# Side-chain swaps in an antibody Fv modelled against 4a-hydroxytetrahydrobiopterin dehydratase

The surface covered by this antibody Fv comprises one face of a helix, the loop leading into it, and a nearby strand with its adjoining loop. It mixes aromatic and basic side chains and belongs to a 4a-hydroxytetrahydrobiopterin dehydratase from unclassified Pelagibacteraceae, possibly to just one domain. All structures and binding effects described here, however plausible, are computed rather than measured.

Target sequence: MEDWPKDQQGRLSKVFTFKNYRKSFAFVSQVAMLAEKKNHHPEIILDYGKVTISLISHDVQKITERDLELATQIDKIYSA

Starting design: VH: EVQLVESGGVVVQPGGSLRLSCAASGFTSIVYMMSWVRQAPGKGLEWVSLILIVLGSTYYADSVKGRFTISRDNSKNSLYLQMSSLRAEDTALYYCASEYMESDENELYFNDVWGKGTTVTVSS VL: DIQMTQSPSSLSASVGDRVTITCQASQVDDGDLNWYQQKPGKAPKLLIYDVDELQTGVPSRFSGSGSGTDFTFTISSLQPEDIATYYCQQESKELWTFGPGTKVDIK

Predicted complex (target, then binder):
Amino acid sequence: MEDWPKDQQGRLSKVFTFKNYRKSFAFVSQVAMLAEKKNHHPEIILDYGKVTISLISHDVQKITERDLELATQIDKIYSA
Amino acid sequence: EVQLVESGGVVVQPGGSLRLSCAASGFTSIVYMMSWVRQAPGKGLEWVSLILIVLGSTYYADSVKGRFTISRDNSKNSLYLQMSSLRAEDTALYYCASEYMESDENELYFNDVWGKGTTVTVSS
Amino acid sequence: DIQMTQSPSSLSASVGDRVTITCQASQVDDGDLNWYQQKPGKAPKLLIYDVDELQTGVPSRFSGSGSGTDFTFTISSLQPEDIATYYCQQESKELWTFGPGTKVDIK
Repeated sequence: MEDWPKDQQGRLSKVFTFKNYRKSFAFVSQVAMLAEKKNHHPEIILDYGKVTISLISHDVQKITERDLELATQIDKIYSA
Repeated sequence: EVQLVESGGVVVQPGGSLRLSCAASGFTSIVYMMSWVRQAPGKGLEWVSLILIVLGSTYYADSVKGRFTISRDNSKNSLYLQMSSLRAEDTALYYCASEYMESDENELYFNDVWGKGTTVTVSS
Repeated sequence: DIQMTQSPSSLSASVGDRVTITCQASQVDDGDLNWYQQKPGKAPKLLIYDVDELQTGVPSRFSGSGSGTDFTFTISSLQPEDIATYYCQQESKELWTFGPGTKVDIK
């Protein structure tokens, strides 16, 4: 339950690190499946051993409960 | 199942050029990395090059850097190795290999797949 | 550059024996270590990834362990179909290195 910092655009943005590309790719795949299930889609930037997730509710251009709920679930995927 | 079939291996003169191809099929899985690994006659495995899928980054063993180029054609699901300035020590069986994951309900699991290889012989 | 060594270079053992192969990296790396099996005349096959994770479909008699620069691969009860050469492989972002291999035979 760690807060996500805001980026320069006011989005919730968090960097997740991994041992190798396989683990980062698996995490991206799990986040994408979650996002599709919740019908709320973050920006996902995949790099070798690093994933940056950024969240905002584009329809209202600010952070809403959808963003906070998804951020919490993404943190659970990472910690599992 | 994902299957890999290499082609293009021939006898070639030192200093020559050659392009190897690897055709991938059976795409019910998510491929995240493809590579070339070679094995000289009677020797161990030697990594040559890899490409990270989606990211597109390419990496090379020091022994081939500047002489070999790995590339992928997404429309044909094919991996290539463009070889130039070939040397006798490049003689080997060249394998195409891939790492992929499959989703079964809520679980991801990883696997690898290798082709049977294509032989490159660099001989005067 | 990371150099990998393996011990022994070859071994001969009886069916049912416990077999241990060691792999040593020349320096600690943040990447991962994998183990591959190559049967005679065949392409290699991944057995163990991330030091100790068994690949899907690999029998439980195979295991891996280790940390830092020292890694171990074990076959708890050698079977005839385990005749092969075994390679450790260090995986990191820009550095992919196979060990020299260990040939395992049945005696």

Numbering is sequential along each chain. Binder residues carry the prefix VH or VL, and unprefixed residues belong to the target. Initially, VH supplies mostly nonpolar contacts with the helix and strand, while VL sets acidic residues against K19, R22 and K23. Each round makes one or more swaps in the parent, the best design so far, and is judged against it.

## Round 1: VL D50G/E91G

VL D50, in CDR-L2, hydrogen-bonds to N20 and forms salt bridges with R22 and K23, while VL E91, in CDR-L3, only grazes N20 and Y48. With both replaced by glycine, predicted binding is essentially unchanged, and the parent stays. The glycines make almost no contact, but R22 gains a hydrogen bond from VH Y32 and a salt bridge with VH E99, which may compensate.

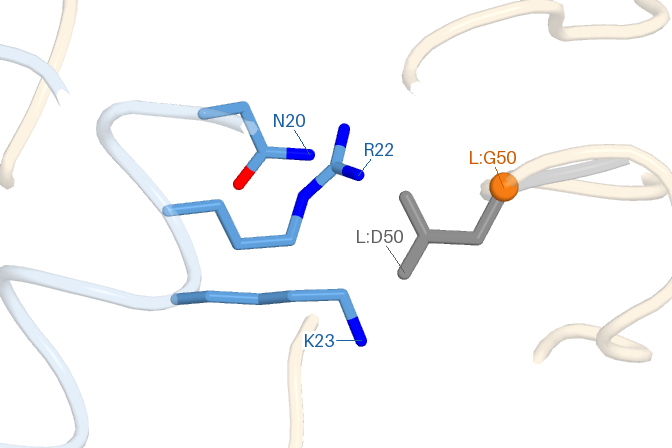
VL D50G near N20, R22 and K23, with the old side chain in gray, the new in orange and target residues in blue. Throughout, dashed lines are the polar contacts of just the one model drawn; the discussion ignores those that don't recur across predictions.

## Round 2: VH M101L and VL D30P

VH M101, in CDR-H3, lies against F25 and A26, and VL D30, in CDR-L1, brushes K19. The swaps are predicted to be tolerated, without displacing the parent. Both new residues reproduce the old contacts, and VH L108 reaches M33. Leucine seems an equivalent nonpolar substitute for methionine here.

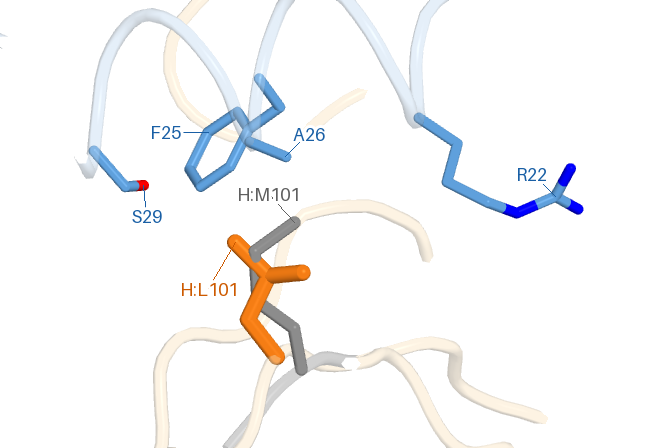
VH M101L beside R22, F25, A26 and S29.

## Round 3: VH Y32L and VL D30R/G31E

VH Y32, in CDR-H1, spans Y21, R22 and F25, whereas VL D30 and VL G31 only skim K19. Computed binding goes down. The leucine retains R22 and F25 but loses Y21, and the new VL side chains contribute little contact. R22 gains salt bridges with VH E99 and VL E91, to no net benefit. Losing the broad ring is a plausible cause, though the three swaps cannot be separated.

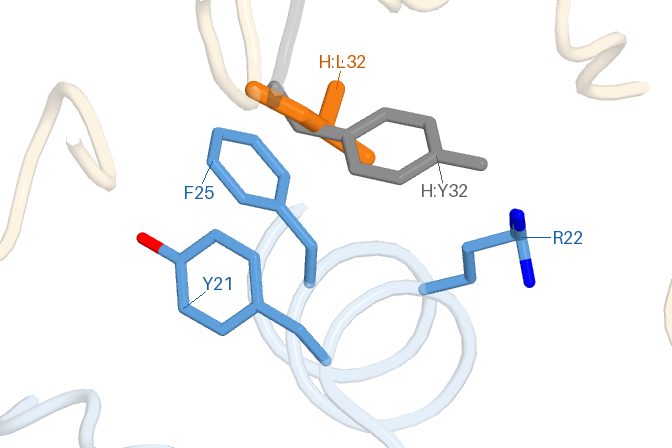
VH Y32L with Y21, R22 and F25.

## Round 4: VL E91Y

Tyrosine replaces VL E91, which has only glancing contact with N20 and Y48. Predicted binding is about the same, so the swap is not kept. The ring rests against N20 and R22, VH L55 reaches Y48, and VH E99 pairs with R22. These added contacts evidently bring no net advantage.

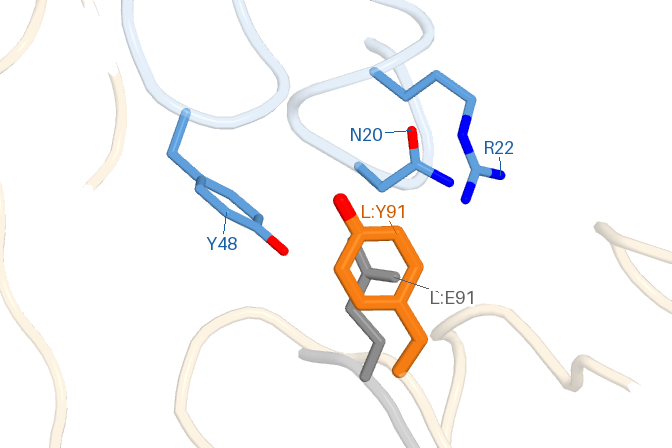
VL E91Y alongside N20, R22 and Y48.

## Round 5: VL K93W

VL K93, in CDR-L3, leans on Y48 and makes a backbone hydrogen bond to it. The tryptophan variant is predicted to bind far worse. No reliable complex emerges, so the cause is uncertain, but a rigid indole may not fit where the flexible lysine does.

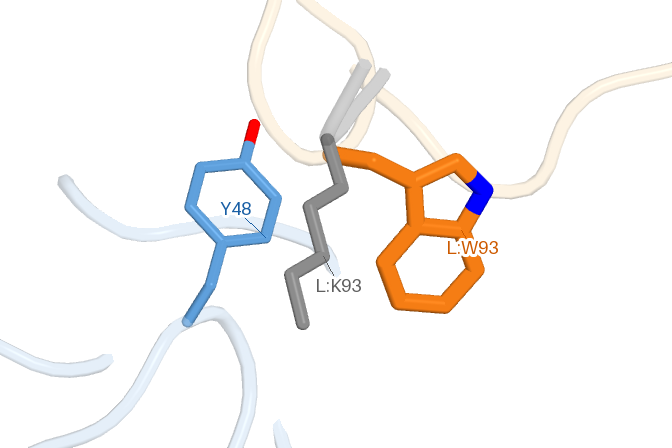
VL K93W next to Y48.

## Round 6: VH M101F

Phenylalanine replaces the methionine lying against F25 and A26. Predicted binding is improved, and this design becomes the parent. The ring contacts R22 and A26, giving up F25. VH L108 also reaches M33, but it did so without benefit in round 2. The likelier explanation is that a flat, rigid ring fits over the small A26 and along R22 better than methionine or leucine.

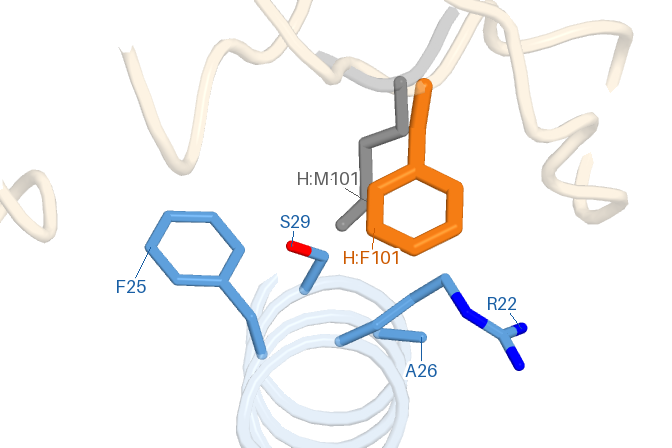
VH M101F among R22, F25, A26 and S29.

## Round 7: VH L52F and VL D50L

VH L52, in CDR-H2, touches Y21 and Y48, and VL D50 pairs with R22 and K23. Together the swaps are predicted to be damaging. The phenylalanine keeps both tyrosine contacts, but neighboring VH L55 loses D47, and VL L50 merely rests against K23. As in round 1, R22 bonds to VH Y32 and VH E99 instead. Since losing the aspartate was tolerated there, crowding in CDR-H2 or a nonpolar group beside K23 may be responsible.

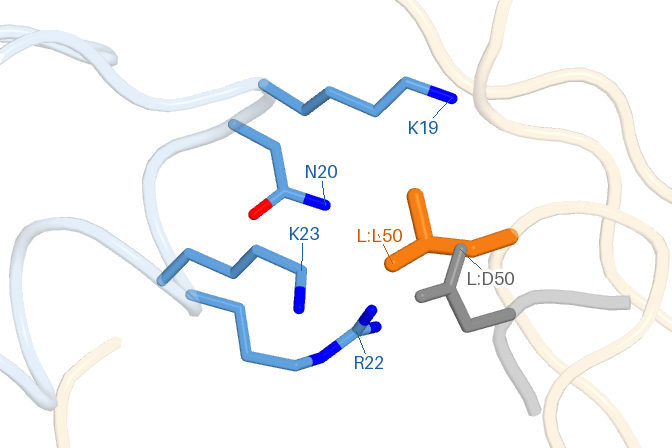
VL D50L near K19, N20, R22 and K23.

## Round 8: VH L52F/L55F and VL D30N

VH L52 contacts Y21 and Y48, while VH L55 touches both of these and D47 and makes a backbone hydrogen bond to Y21. VL D30 is peripheral, near K19. Computed binding drops sharply, and the Fv cannot be placed with confidence. Two added rings may overfill the space around the target's tyrosines, although no swap is tested alone.

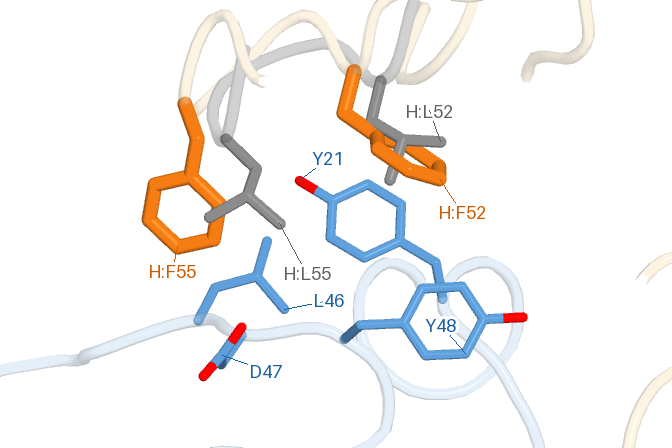
VH L52F/L55F with Y21, L46, D47 and Y48.

## Round 9: VH Y32L/F101D and VL D30A

VH Y32 covers Y21, R22 and F25, VH F101 covers R22 and A26, and VL D30 hardly reaches K19. Predicted binding is greatly reduced, with no dependable model of the complex. Removing two rings from the helix face while placing a charge beside A26 probably undermines the nonpolar center of the interface.

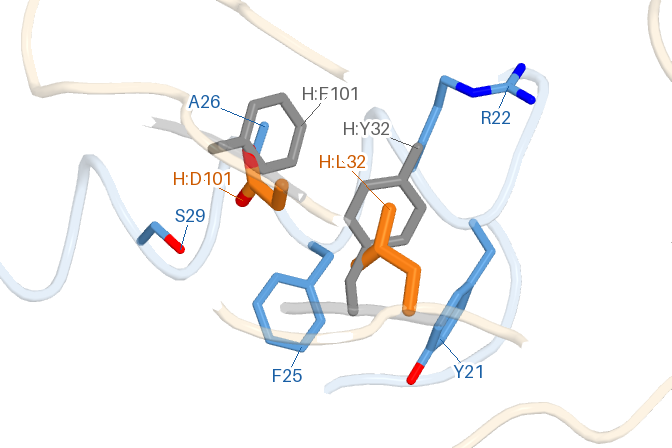
VH Y32L/F101D beside Y21, R22, F25, A26 and S29.

## Round 10: VH L108Y

VH L108, in CDR-H3, lies along the helix against A26, Q30 and M33. With tyrosine here, the design is predicted to bind worse. The ring keeps Q30 and M33 but loses A26, while VL D50 gains contact with K19. Tyrosine may be too large to settle as close to the helix as leucine.

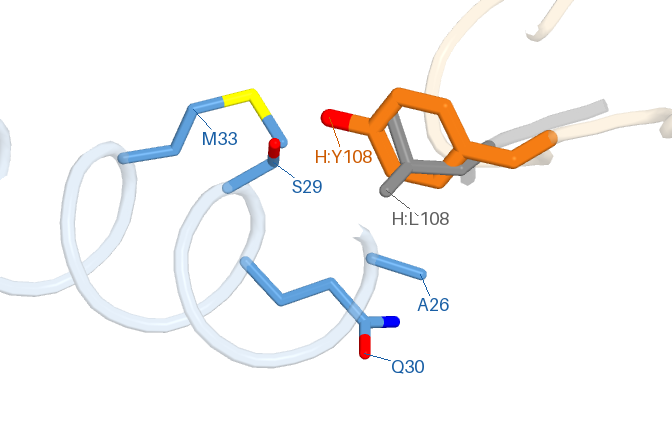
VH L108Y along A26, S29, Q30 and M33.

## Round 11: VH F101Y

This swap adds a hydroxyl to the ring that touches R22 and A26. Computed binding goes down. The tyrosine keeps both contacts and even hydrogen-bonds to the backbone of R22, so the contacts alone do not explain the loss. Burying the hydroxyl may cost more than that bond returns.

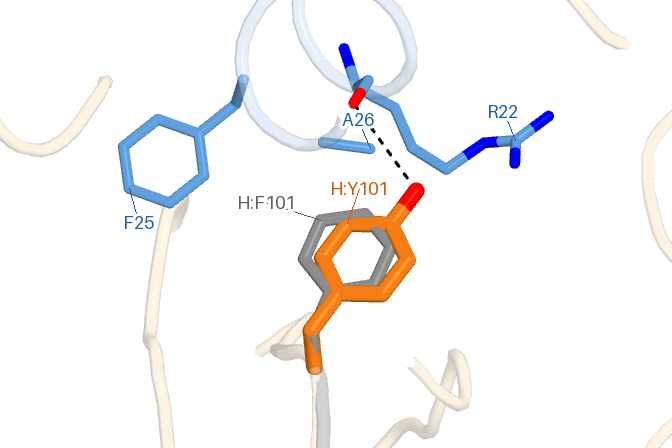
VH F101Y with R22, F25 and A26.

## Round 12: VH L108E

Glutamate takes the place of the leucine contacting A26, Q30 and M33. The swap is predicted to be severely damaging. The new side chain only skims A26, S29 and Q30 and no longer reaches M33. This uncharged patch probably offers a carboxylate little in exchange for the water it must shed.

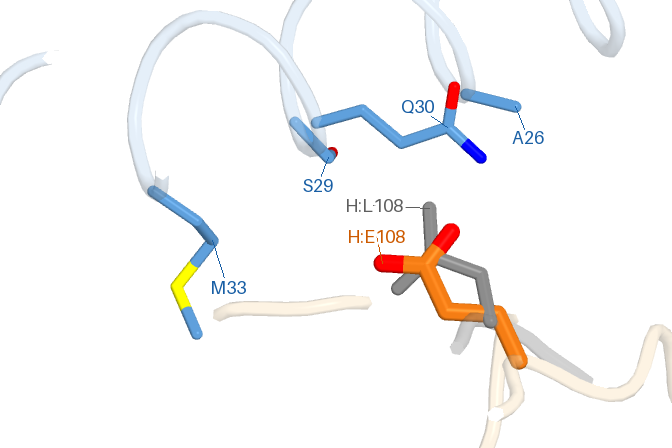
VH L108E facing A26, S29, Q30 and M33.

## Round 13: VH Y32E/L108V and VL D50Y

These swaps remove the VH Y32 ring from Y21, R22 and F25, shorten VH L108 beside A26, Q30 and M33, and eliminate the VL D50 salt bridges to R22 and K23. The variant is predicted to bind much worse. Its placement is too uncertain to read contacts from, and any of the three changes could contribute.

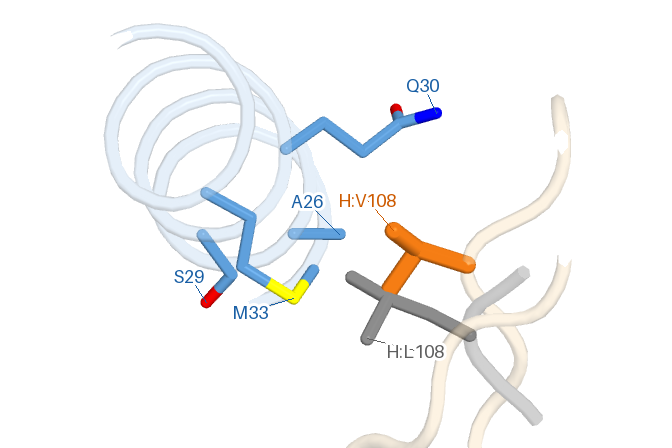
VH L108V near A26, S29, Q30 and M33.

## Round 14: VH F110H and VL D32T/S92T

VH F110, in CDR-H3, lies against R22. VL D32, in CDR-L1, hydrogen-bonds to N20 and forms a salt bridge with R22, and VL S92, in CDR-L3, grazes Y48. The combination is predicted to be advantageous, and all three swaps enter the parent.

The histidine keeps the R22 contact and adds a hydrogen bond. VL T32 trades the aspartate's polar bonds for contact with K19, and VL T92 remains marginal. R22 also bonds to VH Y32 and VH E99, while VH F101 shifts from R22 to F25. A better arrangement of polar partners around the arginine may explain the gain, but no single swap can be credited.

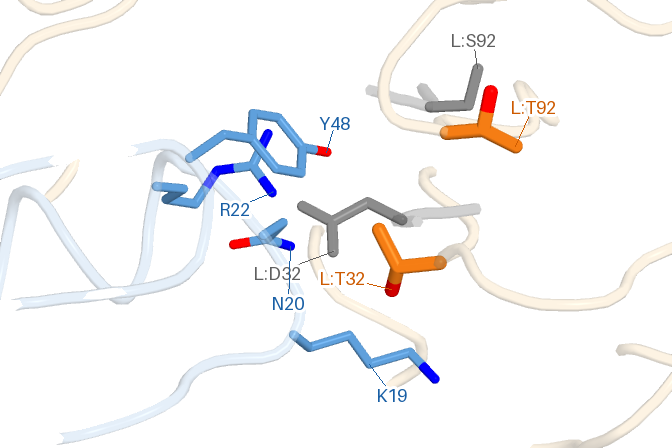
VL D32T/S92T with K19, N20, R22 and Y48.

## Round 15: VL E91W

In the current parent, VL E91 forms a salt bridge with R22. With tryptophan in its place, predicted binding is reduced. The indole only brushes Y48, and R22 also loses its bonds to VH Y32, VH E99 and VH H110, though it regains contact with VH F101. Glycine and tyrosine were tolerated before this salt bridge existed, so the loss may reflect either the glutamate's new role or tryptophan's greater bulk.

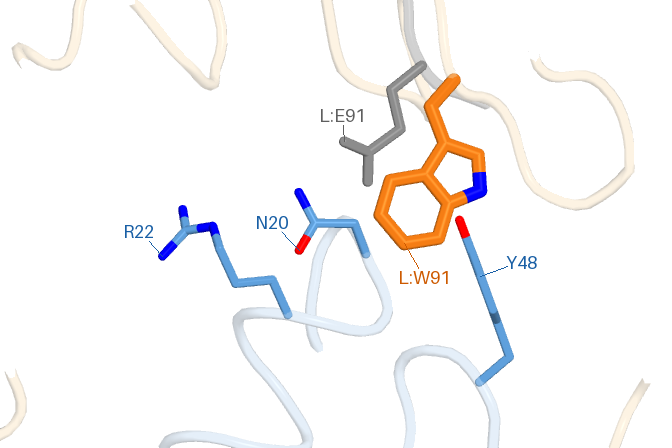
VL E91W near N20, R22 and Y48.

## Round 16: VH Y32K and VL Y49W

VH Y32 touches Y21, R22 and F25 and now hydrogen-bonds to R22, which also rests against the framework residue VL Y49. Computed binding falls steeply, and no trustworthy binding mode is found. Lysine would bring a positive charge close to R22 and tryptophan might crowd it, so either could be at fault.

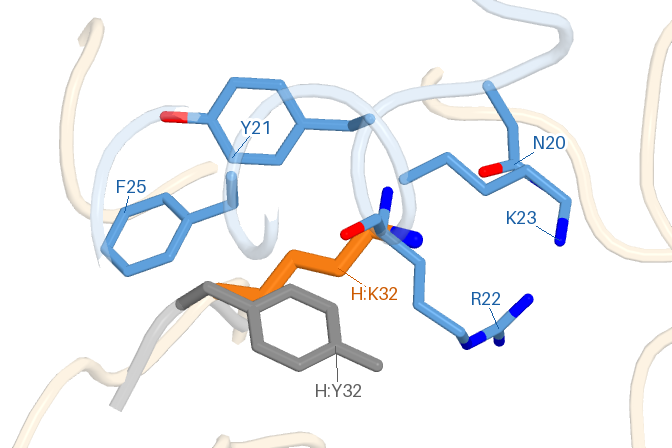
VH Y32K, laid onto the parent's pose, with N20, Y21, R22, K23 and F25.

## Round 17: VH I30L/S103A

VH I30, in CDR-H1, contacts F25, and VH S103, in CDR-H3, lies at the fringe near M33. This variant is predicted to bind better and becomes the parent. Both new residues keep the old contacts, and VH V54 loses F25, so the contacts do not account for the gain. A subtler fit against F25 or a more favorable loop conformation is possible.

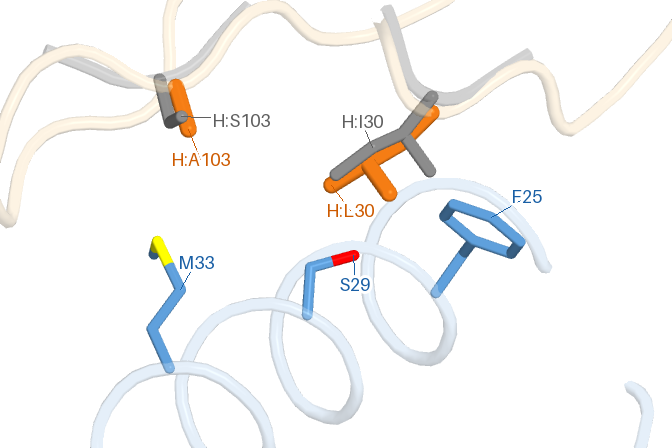
VH I30L/S103A beside F25, S29 and M33.

## Round 18: VH L108E

The glutamate swap is repeated in a parent whose leucine spans A26, S29, Q30 and M33. Predicted binding is greatly reduced. This time the glutamate hydrogen-bonds to S29 and Q30 and lies against Q30, but A26 and M33 are lost. Polar bonds apparently cannot replace leucine's nonpolar fit.

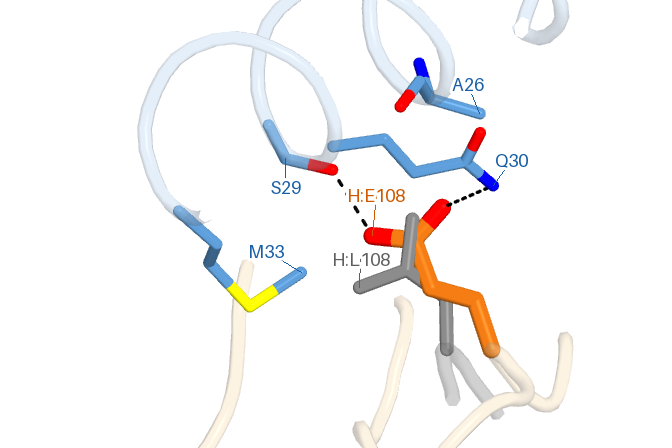
VH L108E against A26, S29, Q30 and M33.

## The resulting design

The best design is that of round 17, carrying VH I30L/M101F/S103A/F110H and VL D32T/S92T. It is predicted to bind far better than the starting Fv, and its interface is modelled with confidence.

Final design: VH: EVQLVESGGVVVQPGGSLRLSCAASGFTSLVYMMSWVRQAPGKGLEWVSLILIVLGSTYYADSVKGRFTISRDNSKNSLYLQMSSLRAEDTALYYCASEYFEADENELYHNDVWGKGTTVTVSS VL: DIQMTQSPSSLSASVGDRVTITCQASQVDDGTLNWYQQKPGKAPKLLIYDVDELQTGVPSRFSGSGSGTDFTFTISSLQPEDIATYYCQQETKELWTFGPGTKVDIK

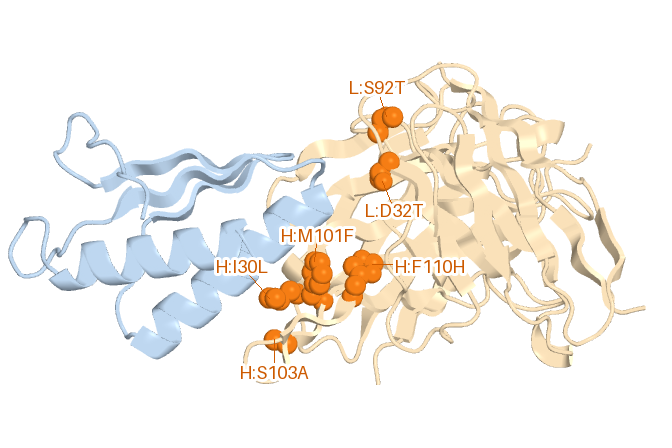
The whole final complex, with the target in pale blue, the binder in pale orange and side chains that differ from the start as orange spheres.

## What this target wants from a binder

The predictions favor close nonpolar coverage of the helix. Phenylalanine at VH 101 covers R22, F25 and A26, and is the only improvement isolated by a single swap. Leucine suits VH 108, along A26, S29, Q30 and M33, and leucine at VH 30 adds cover for F25. Tyrosine at VH 32 spans Y21, R22 and F25, and every variant lacking it is predicted to bind worse, although each carries other swaps.

R22 is the polar hub. The favored design surrounds it with acids at VH 99, VL 50 and VL 91, tyrosines at VH 32 and VL 49, and histidine at VH 110. Its partners can be exchanged to some extent, so their joint arrangement probably matters more than any one salt bridge. Around Y21, D47 and Y48, the predictions favor retaining the leucines at VH 52 and VH 55 and the lysine at VL 93.

They argue against tryptophan at VL 91 or VL 93, tyrosine at VH 101 or VH 108, glutamate at VH 108 and, less certainly, added rings in CDR-H2. On the helix face, new hydrogen bonds are not predicted to make up for a well-fitted nonpolar side chain.